The target is regulatory protein RecX from Desulfotignum.

Target sequence: MSLFDDTPDPQEEKLFQTALRYLAIRPRSVGEMTGYLAKKSQDPAHISTVIDRLKQYRYLNDEEFARIFIENRKRNQPKSKFALTRELRQKGIRSQIISDLLDSYDDMQMAVTALAARYQRWHHLDPETRQKKAFNYLRYRGFNYEAIRFAWEQVAKDADFSG

Starting minibinder sequence: DGELSDEEFEEEVRRVMPHLPQHFQVALFVLLGSPDAKEEIRRFLRAAANGIDFEEFYALLRRLGPNDDGEDLRDDLDF

Backbone model:
């Protein structure tokens, strides 16, 4: 059989359609897609061909995936740069892409944003319990102590003056 | 008119496709291969002749598209 045969390989076309359904739900990284397709096919050549076809359609692009991922996290309960880097590496994003996209990421401001969005939820608690919850919340999101203290001083001070 | 012709439908799809977020472009591409889904989309585009409400269109594409209740797809809720 010639490698130049124009007739589509049925197994490869089935794999391509499977990949399209996976993408139709949300954006995927190349690493995510590769891992998913490895569960569906034992043929590395089919997986490689499908990945290449998806890149040609511009349906797979790790830089665009990472950009969307970071923007979503900034709008929805921000995490630290360290936590985002870890998540993006788990998605298979190259370290250079992560470094470039997060170069201007401000952990101090993101900690303020994350705390400000949640702080009202604890307004009924005594001050010591409120501070404990705020510190634990931000620590769980990957912020270091300096960023946590900065966010606390910004958000708690402002709330006390308004109150 | 009561229905979009094939030519009118194809032109409307071509017009809206570049304006969709990428995963909705993929969803639309897949759904156009399903006759039942294609007819639902045709009816929507006919009804939206004076302007597409894109939030309604996204909701339609989500409803017609793959269900994320499958085991392989459920981890995506944290994206």
């Amino acid at each position: 059989m010639s490698l130049f045969d124009d007739t589509p390989d049925p197994q490869e076309e089935k794999l391509f359609q499977t990949a399209l359904r996976y993408l139709a739900i949300r954006p995927r990284s190349v690493g995510e897609m590769t891992g998913y397709l490895a569960k569906k096919s034992q043929d590395p050549a089919h997986i490689s061909t499908v990945i290449d076809r998806l890149k040609q359609y511009r349906y797979l692009n790790d830089e665009e995936f990472a950009r969307i991922f970071i923007e979503n996290r900034k709008r929805n309960q921000p995490k630290s740069k360290f936590a985002l880097t870890r998540e993006l590496r788990q998605k298979g994003i190259r370290s250079q892409i992560i470094s470039d996209l997060l170069d201007s990421y401000d952990d101090m401001q993101m900690a303020v944003t994350a705390l400000a969005a949640r702080y009202q939820r604890w307004h009924h608690l005594d001050p010591e319990t409120r501070q404990k919850k705020a510190f634990n919340y931000l620590r769980y999101r990957g912020f270091n102590y300096e960023a946590i203290r900065f966010a606390w001083e910004q958000v708690a001070k402002d709330a006390d003056f308004s109150g | 008119d009561g229905e979009l012709s094939d030519e009118e439908f194809e032109e409307e799809v071509r017009r809206v496709m570049p304006h969709l977020p990428q995963h909705f472009q993929v969803a639309l591409f897949v759904l156009l291969g399903s006759p039942d889904a294609k007819e639902e989309i045709r009816r929507f585009l006919r009804a939206a002749a004076n302007g597409i409400d894109f939030e309604e269109f996204y909701a339609l594409l989500r409803r017609l598209g793959p269900n994320d209740d499958g085991e392989d797809l459920r981890d995506d809720l944290d994206f």

Every structure and every change in binding described here comes from prediction, not from measurement.

The first variant makes two swaps in the binder, H to R at position 23 and D to P at position 78. H23, in helix 2, rests against the target's R26 and P27, while D78, in the tail, hydrogen-bonds through its backbone to the target's R73. Computed binding goes down, so the starting design remains the parent, the design that new swaps are made on. The variant has no reliable pose to inspect. Arginine may be repelled by the target's R26, or proline may bend the tail unhelpfully.

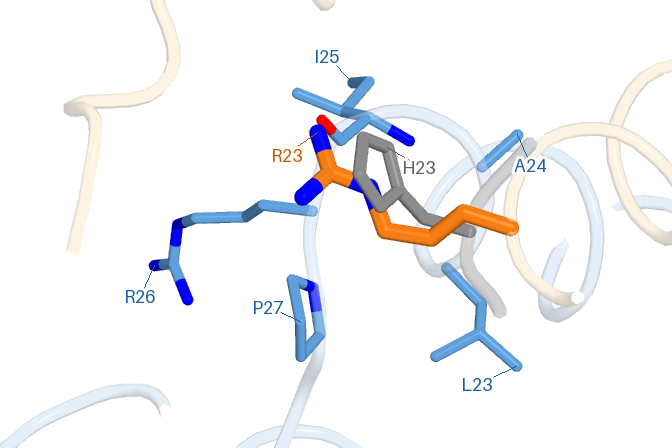
H to R at position 23, with the old side chain in gray, the new one in orange and target residues L23 through P27 in blue. Throughout, dashed lines are the polar contacts of just the one model drawn; the discussion ignores those that don't recur across predictions.

Next come H to Q at position 23, V to I at position 26, F to L at position 29 and L to R at position 77. V26 sits in a hydrophobic patch formed by the target's L20, L23, A24 and Y59, and F29 touches that same L20. H23 lies against the target's R26 and P27, and L77 has no lasting contact.

This variant is expected to be a stronger binder and becomes the parent. I26 covers the same patch with one more carbon, L29 adds the target's Y59, and the binder's Q25 now hydrogen-bonds to that tyrosine. Neither Q23 nor R77 holds on to the target. A snugger fit along helix 2 is a plausible cause, though no single swap can be credited.

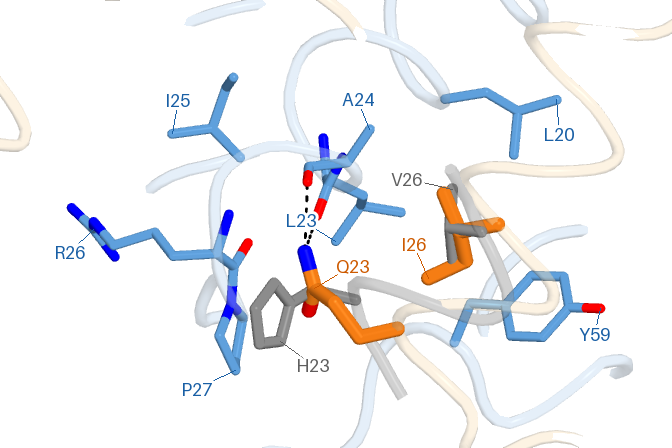
V to I at position 26 and H to Q at position 23, with target residues including L20, L23, A24, R26 and Y59.

Another variant pairs Q to D at position 23 with L to V at position 29. Q23 has no regular partner, while L29 lies against the target's L20 and Y59. Computed binding drops sharply, and neither swap is kept. With no trustworthy pose, the reason is a guess: valine may be too short to span those residues, or aspartate's charge may be costly so near the interface.

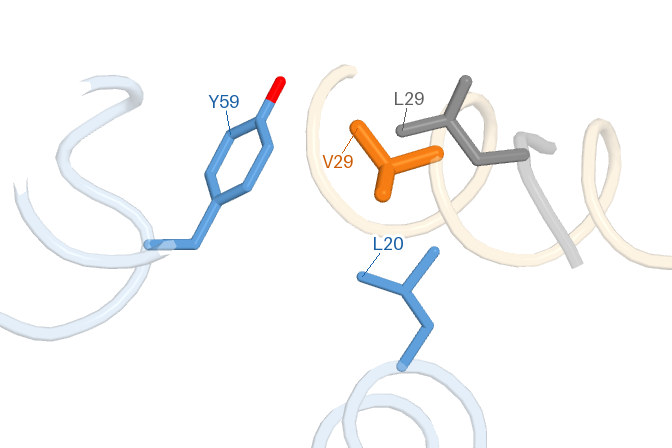
L to V at position 29, beside the target's L20 and Y59.

Four swaps then arrive together: I to V at position 26, L to I at position 29, D to L at position 78 and F to L at position 79. I26 and L29 share the hydrophobic patch, and the backbone of D78 bonds to the target's R73. F79 nestles in a second site, among the target's R26, P27, F65, I68 and F69. The result is expected to be a weaker binder, and the parent stays. Its placement is uncertain, but trimming side chains at both sites may leave each less well filled.

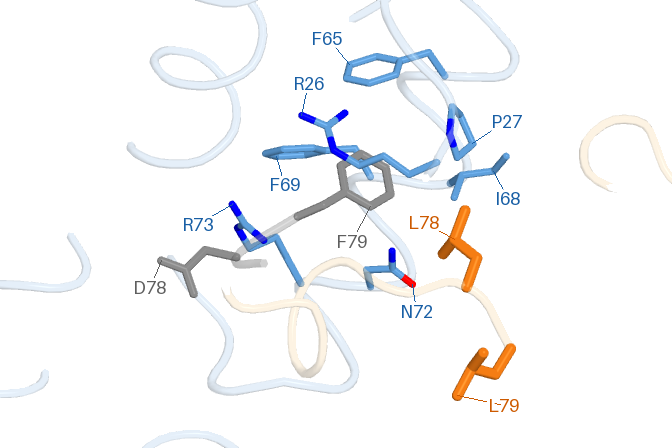
F to L at position 79 and D to L at position 78, laid onto the parent's pose near the target's R26, P27, F65, F69 and R73.

The next variant combines I to Y at position 26 with F to L at position 79. The isoleucine contacts the target's L20, L23, A24 and Y59, and the phenylalanine occupies the second site. Computed binding falls a long way, and the variant is set aside. No dependable pose emerges. Tyrosine may be too bulky for the patch, and leucine lacks a ring to set against the target's F65 and F69.

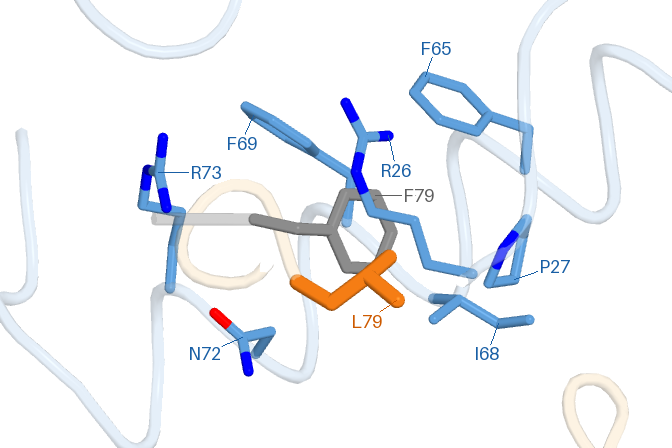
F to L at position 79, with target residues including R26, P27, F65, I68 and F69.

I to S at position 26 comes with D to Q at position 76. I26 is seated in the hydrophobic patch, and D76 forms salt bridges with the target's R26 and R28, although it also lies near the like-charged E32. This is expected to be a much weaker binder, so the parent is unchanged. The new contacts cannot be read with confidence. A small, polar serine probably covers the patch poorly, but its effect is not separated from that of the lost charge.

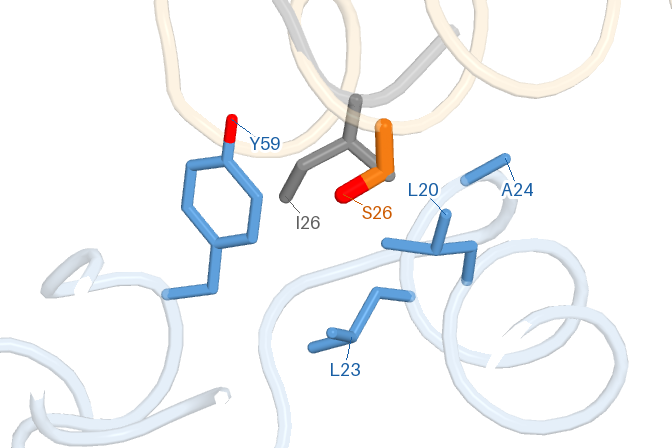
I to S at position 26, facing the target's L20, L23, A24 and Y59.

Now L to Y at position 29 joins F to L at position 79. L29 touches the target's L20 and Y59, and F79 its R26, P27, F65, I68 and F69. Computed binding goes down, and both swaps are dropped. The binder shifts, with Y29 reaching the target's L3, F4 and L20 and L79 finding no stable hold. The binder's Q25 loses the target's Y59, and its D76 loses the salt bridge to R26. Tyrosine's new contacts apparently do not make up for these losses.

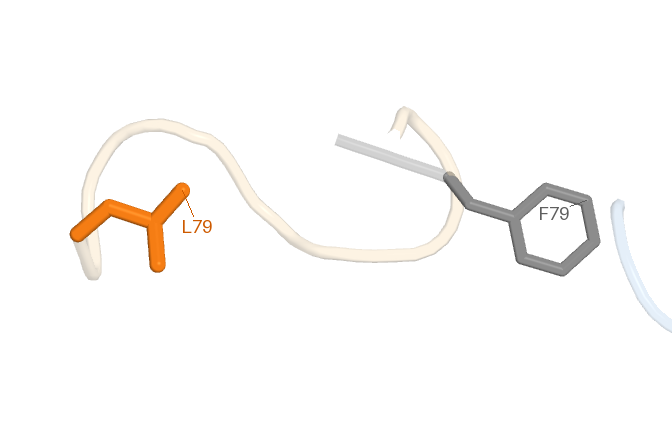
F to L at position 79, with the parent laid onto the new pose and no target residue near enough to draw.

Two neighbors change next, Q to K at position 25 and I to R at position 26. Q25 leans on and hydrogen-bonds to the target's Y59, while I26 meets its L20, L23, A24 and Y59. Computed binding plunges, and the parent stands. There is no convincing pose, but the chemistry suggests a reason: burying arginine in a nonpolar patch is expensive, and both new charges face a target surface already rich in arginine.

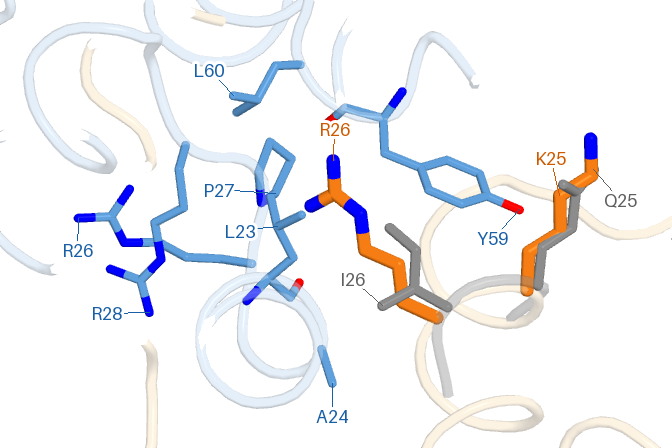
I to R at position 26 and Q to K at position 25, laid onto the parent's pose near the target's L23, A24, R26, R28 and Y59.

In the tail, a variant makes D to H at position 76 and F to K at position 79. D76 pairs with the target's R26 and R28, and F79 fills the second site. It is expected to be a weaker binder and is not carried forward. H76 only brushes the two arginines and K79 merely grazes the target's R73, though the binder's L32 picks up the target's L3. As with leucine, losing the ring at position 79 seems to empty the second site, and the missing salt bridges may add to the cost.

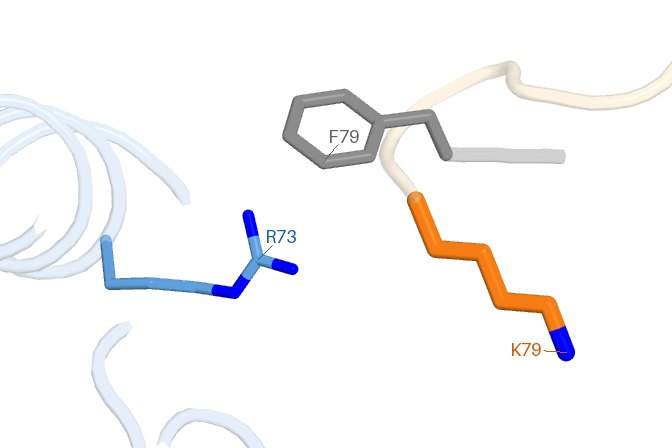
F to K at position 79 near the target's R73, with the parent laid onto the new pose.

The following variant has I to W at position 26 and D to R at position 72. I26 lies in the hydrophobic patch, and D72, in helix 5, forms a salt bridge with the target's K40. Computed binding goes down steeply, leaving the parent in place. No clear pose is available. Tryptophan may overcrowd the patch, while arginine would put a positive charge beside the lysine.

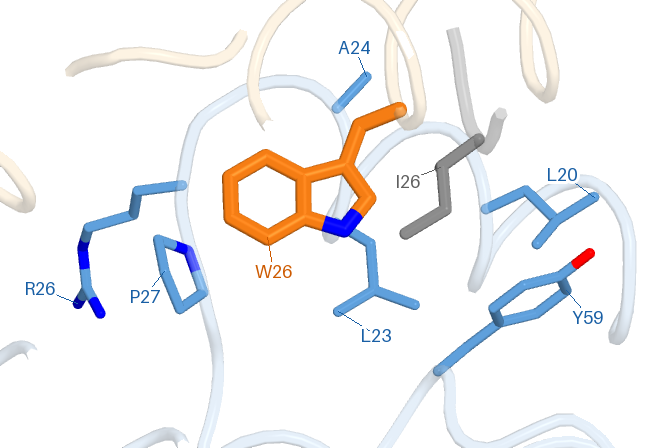
I to W at position 26, with target residues including L20, L23, A24 and Y59.

Then come D to L at position 69 and L to Y at position 73. D69, in helix 4, makes no persistent contact, and L73, in helix 5, just skims the target's Y22 and I25. Computed binding goes up, and this variant becomes the parent. The contacts do not explain why: neither new residue steadily touches the target, and the binder's D78 loses its backbone bond to the target's R73.

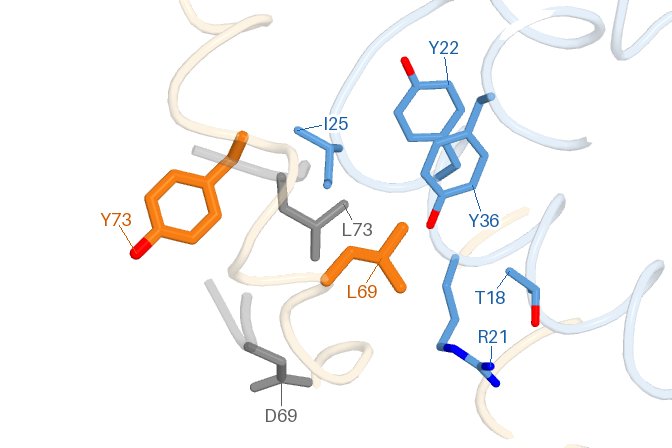
L to Y at position 73 and D to L at position 69, with the target's T18, R21, Y22, I25 and Y36.

On this parent, G to E at position 33 is paired with D to Q at position 76. G33 has no steady partner, and D76 has a salt bridge to the target's R26. The variant is expected to be a stronger binder, and both swaps are kept. E33 rests against the target's Q17, Q76 makes a backbone hydrogen bond to its N72, and the binder's R74 gains the target's I68, E71 and R75. The added contacts may outweigh the lost salt bridge. Since glutamine is tolerated here, serine at position 26 looks like the main culprit in the earlier variant that carried Q76.

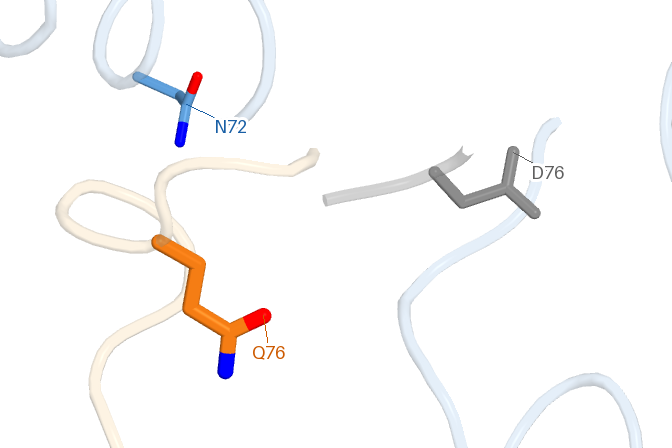
D to Q at position 76 near the target's N72, with the parent laid onto the new pose.

The next swaps are A to M at position 27 and D to V at position 68, replacing two residues with no consistent target contact. Computed binding rises, making this the new parent. M27 settles against the target's A24, while V68 only grazes its R21. The pose shifts: the binder's Q23 hydrogen-bonds to the backbone of the target's L23 and A24, and its V13 meets the target's M1. Meanwhile the binder's D72 lets go of the target's R75, and its Y73 leaves the target's R26 and P27. Closer seating of helix 2 may more than repay what helix 5 gives up.

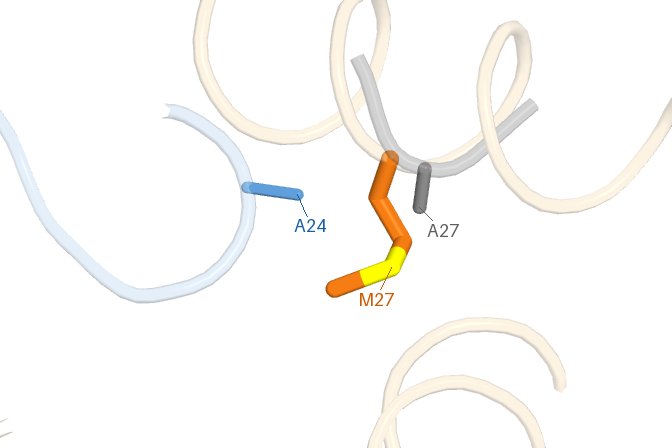
A to M at position 27, beside the target's A24.

Q to K at position 22 is tried with E to D at position 71. Q22 touches the target's R58 and hydrogen-bonds to its backbone, while E71 has no lasting contact. Computed binding is about the same, so the parent stays. K22 keeps both interactions and adds contact with the target's Y59 and a salt bridge to its E64, while D71 stays unengaged. An exposed salt bridge may gain little over the water it displaces.

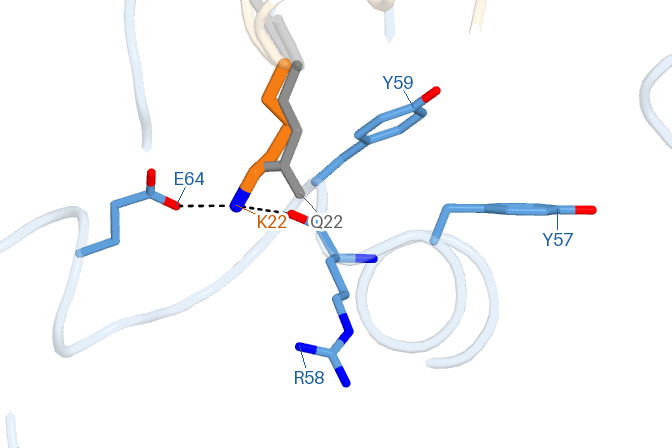
Q to K at position 22, with the target's Y57, R58, Y59 and E64.

Another variant makes D to E at position 72 and D to H at position 78. D72 lightly touches the target's I25, and D78 now bonds through its backbone to the target's R26. Computed binding hardly moves, and neither swap is adopted. E72 skims the target's R21, I25 and Y36. H78 keeps the backbone bond, although the binder's R77 loses its own to the same arginine. Glancing contacts and backbone bonds probably depend little on these side chains.

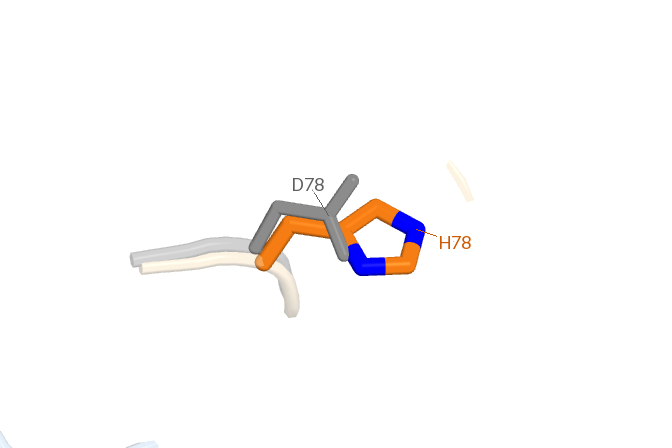
D to H at position 78, with no target residue close enough to draw.

Back in helix 2, L to I at position 29 accompanies E to G at position 33. L29 now contacts the target's L3, F4, L20 and Y59, and E33 its Q17. The variant is expected to bind about as well as the parent, which is retained. I29 keeps only Y59 and G33 has no steady contact, but the binder's V30 and Y73 gain the target's A24 and I25, respectively, as its R77 leaves I25. Small adjustments elsewhere may offset the losses.

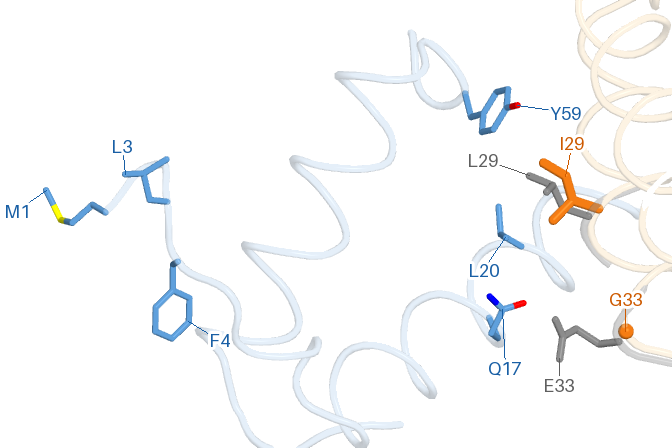
L to I at position 29 and E to G at position 33, with the target's M1, L3, F4, Q17, L20 and Y59.

The best design overall is the parent that introduced M27 and V68, and it is expected to be a much stronger binder than the start. It also carries Q23, I26, L29, E33, L69, Y73, Q76 and R77.

Its sequence: DGELSDEEFEEEVRRVMPHLPQQFQIMLLVLLESPDAKEEIRRFLRAAANGIDFEEFYALLRRLGPNVLGEDYRDQRDF

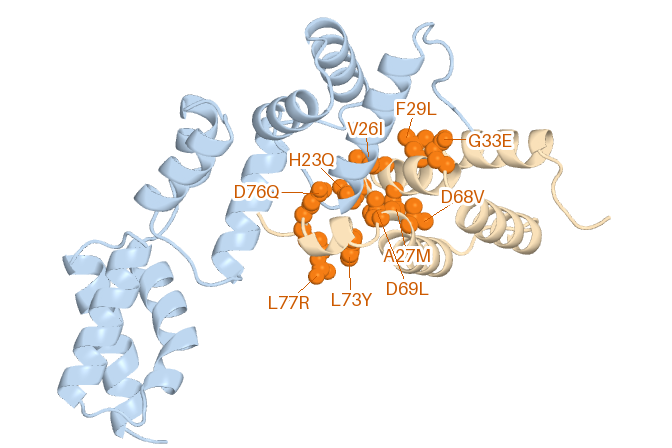
The whole final complex, with the target in pale blue, the binder in pale orange and side chains that differ from the start as orange spheres.

The predictions favor a binder that holds RecX at two sites. At the first, helix 2 covers the target's L20, L23, A24 and Y59, with a medium-sized hydrophobic residue such as isoleucine at position 26 and leucine or isoleucine at position 29. Around these, the best design has methionine at position 27 and neutral hydrogen-bonding glutamines at positions 23 and 25, while position 22 accepts glutamine or lysine. At the second site, the predictions favor phenylalanine at position 79, against the target's R26, F65 and F69. Binder positions 76 to 78 hydrogen-bond through their backbone, and neither 76 nor 78 appears to need an acidic side chain.

The swaps to avoid are those that put a small polar, charged or large aromatic residue at position 26, a charge at position 23, or leucine or lysine at position 79. Each was tried only alongside other swaps, but every variant carrying one has lower computed binding.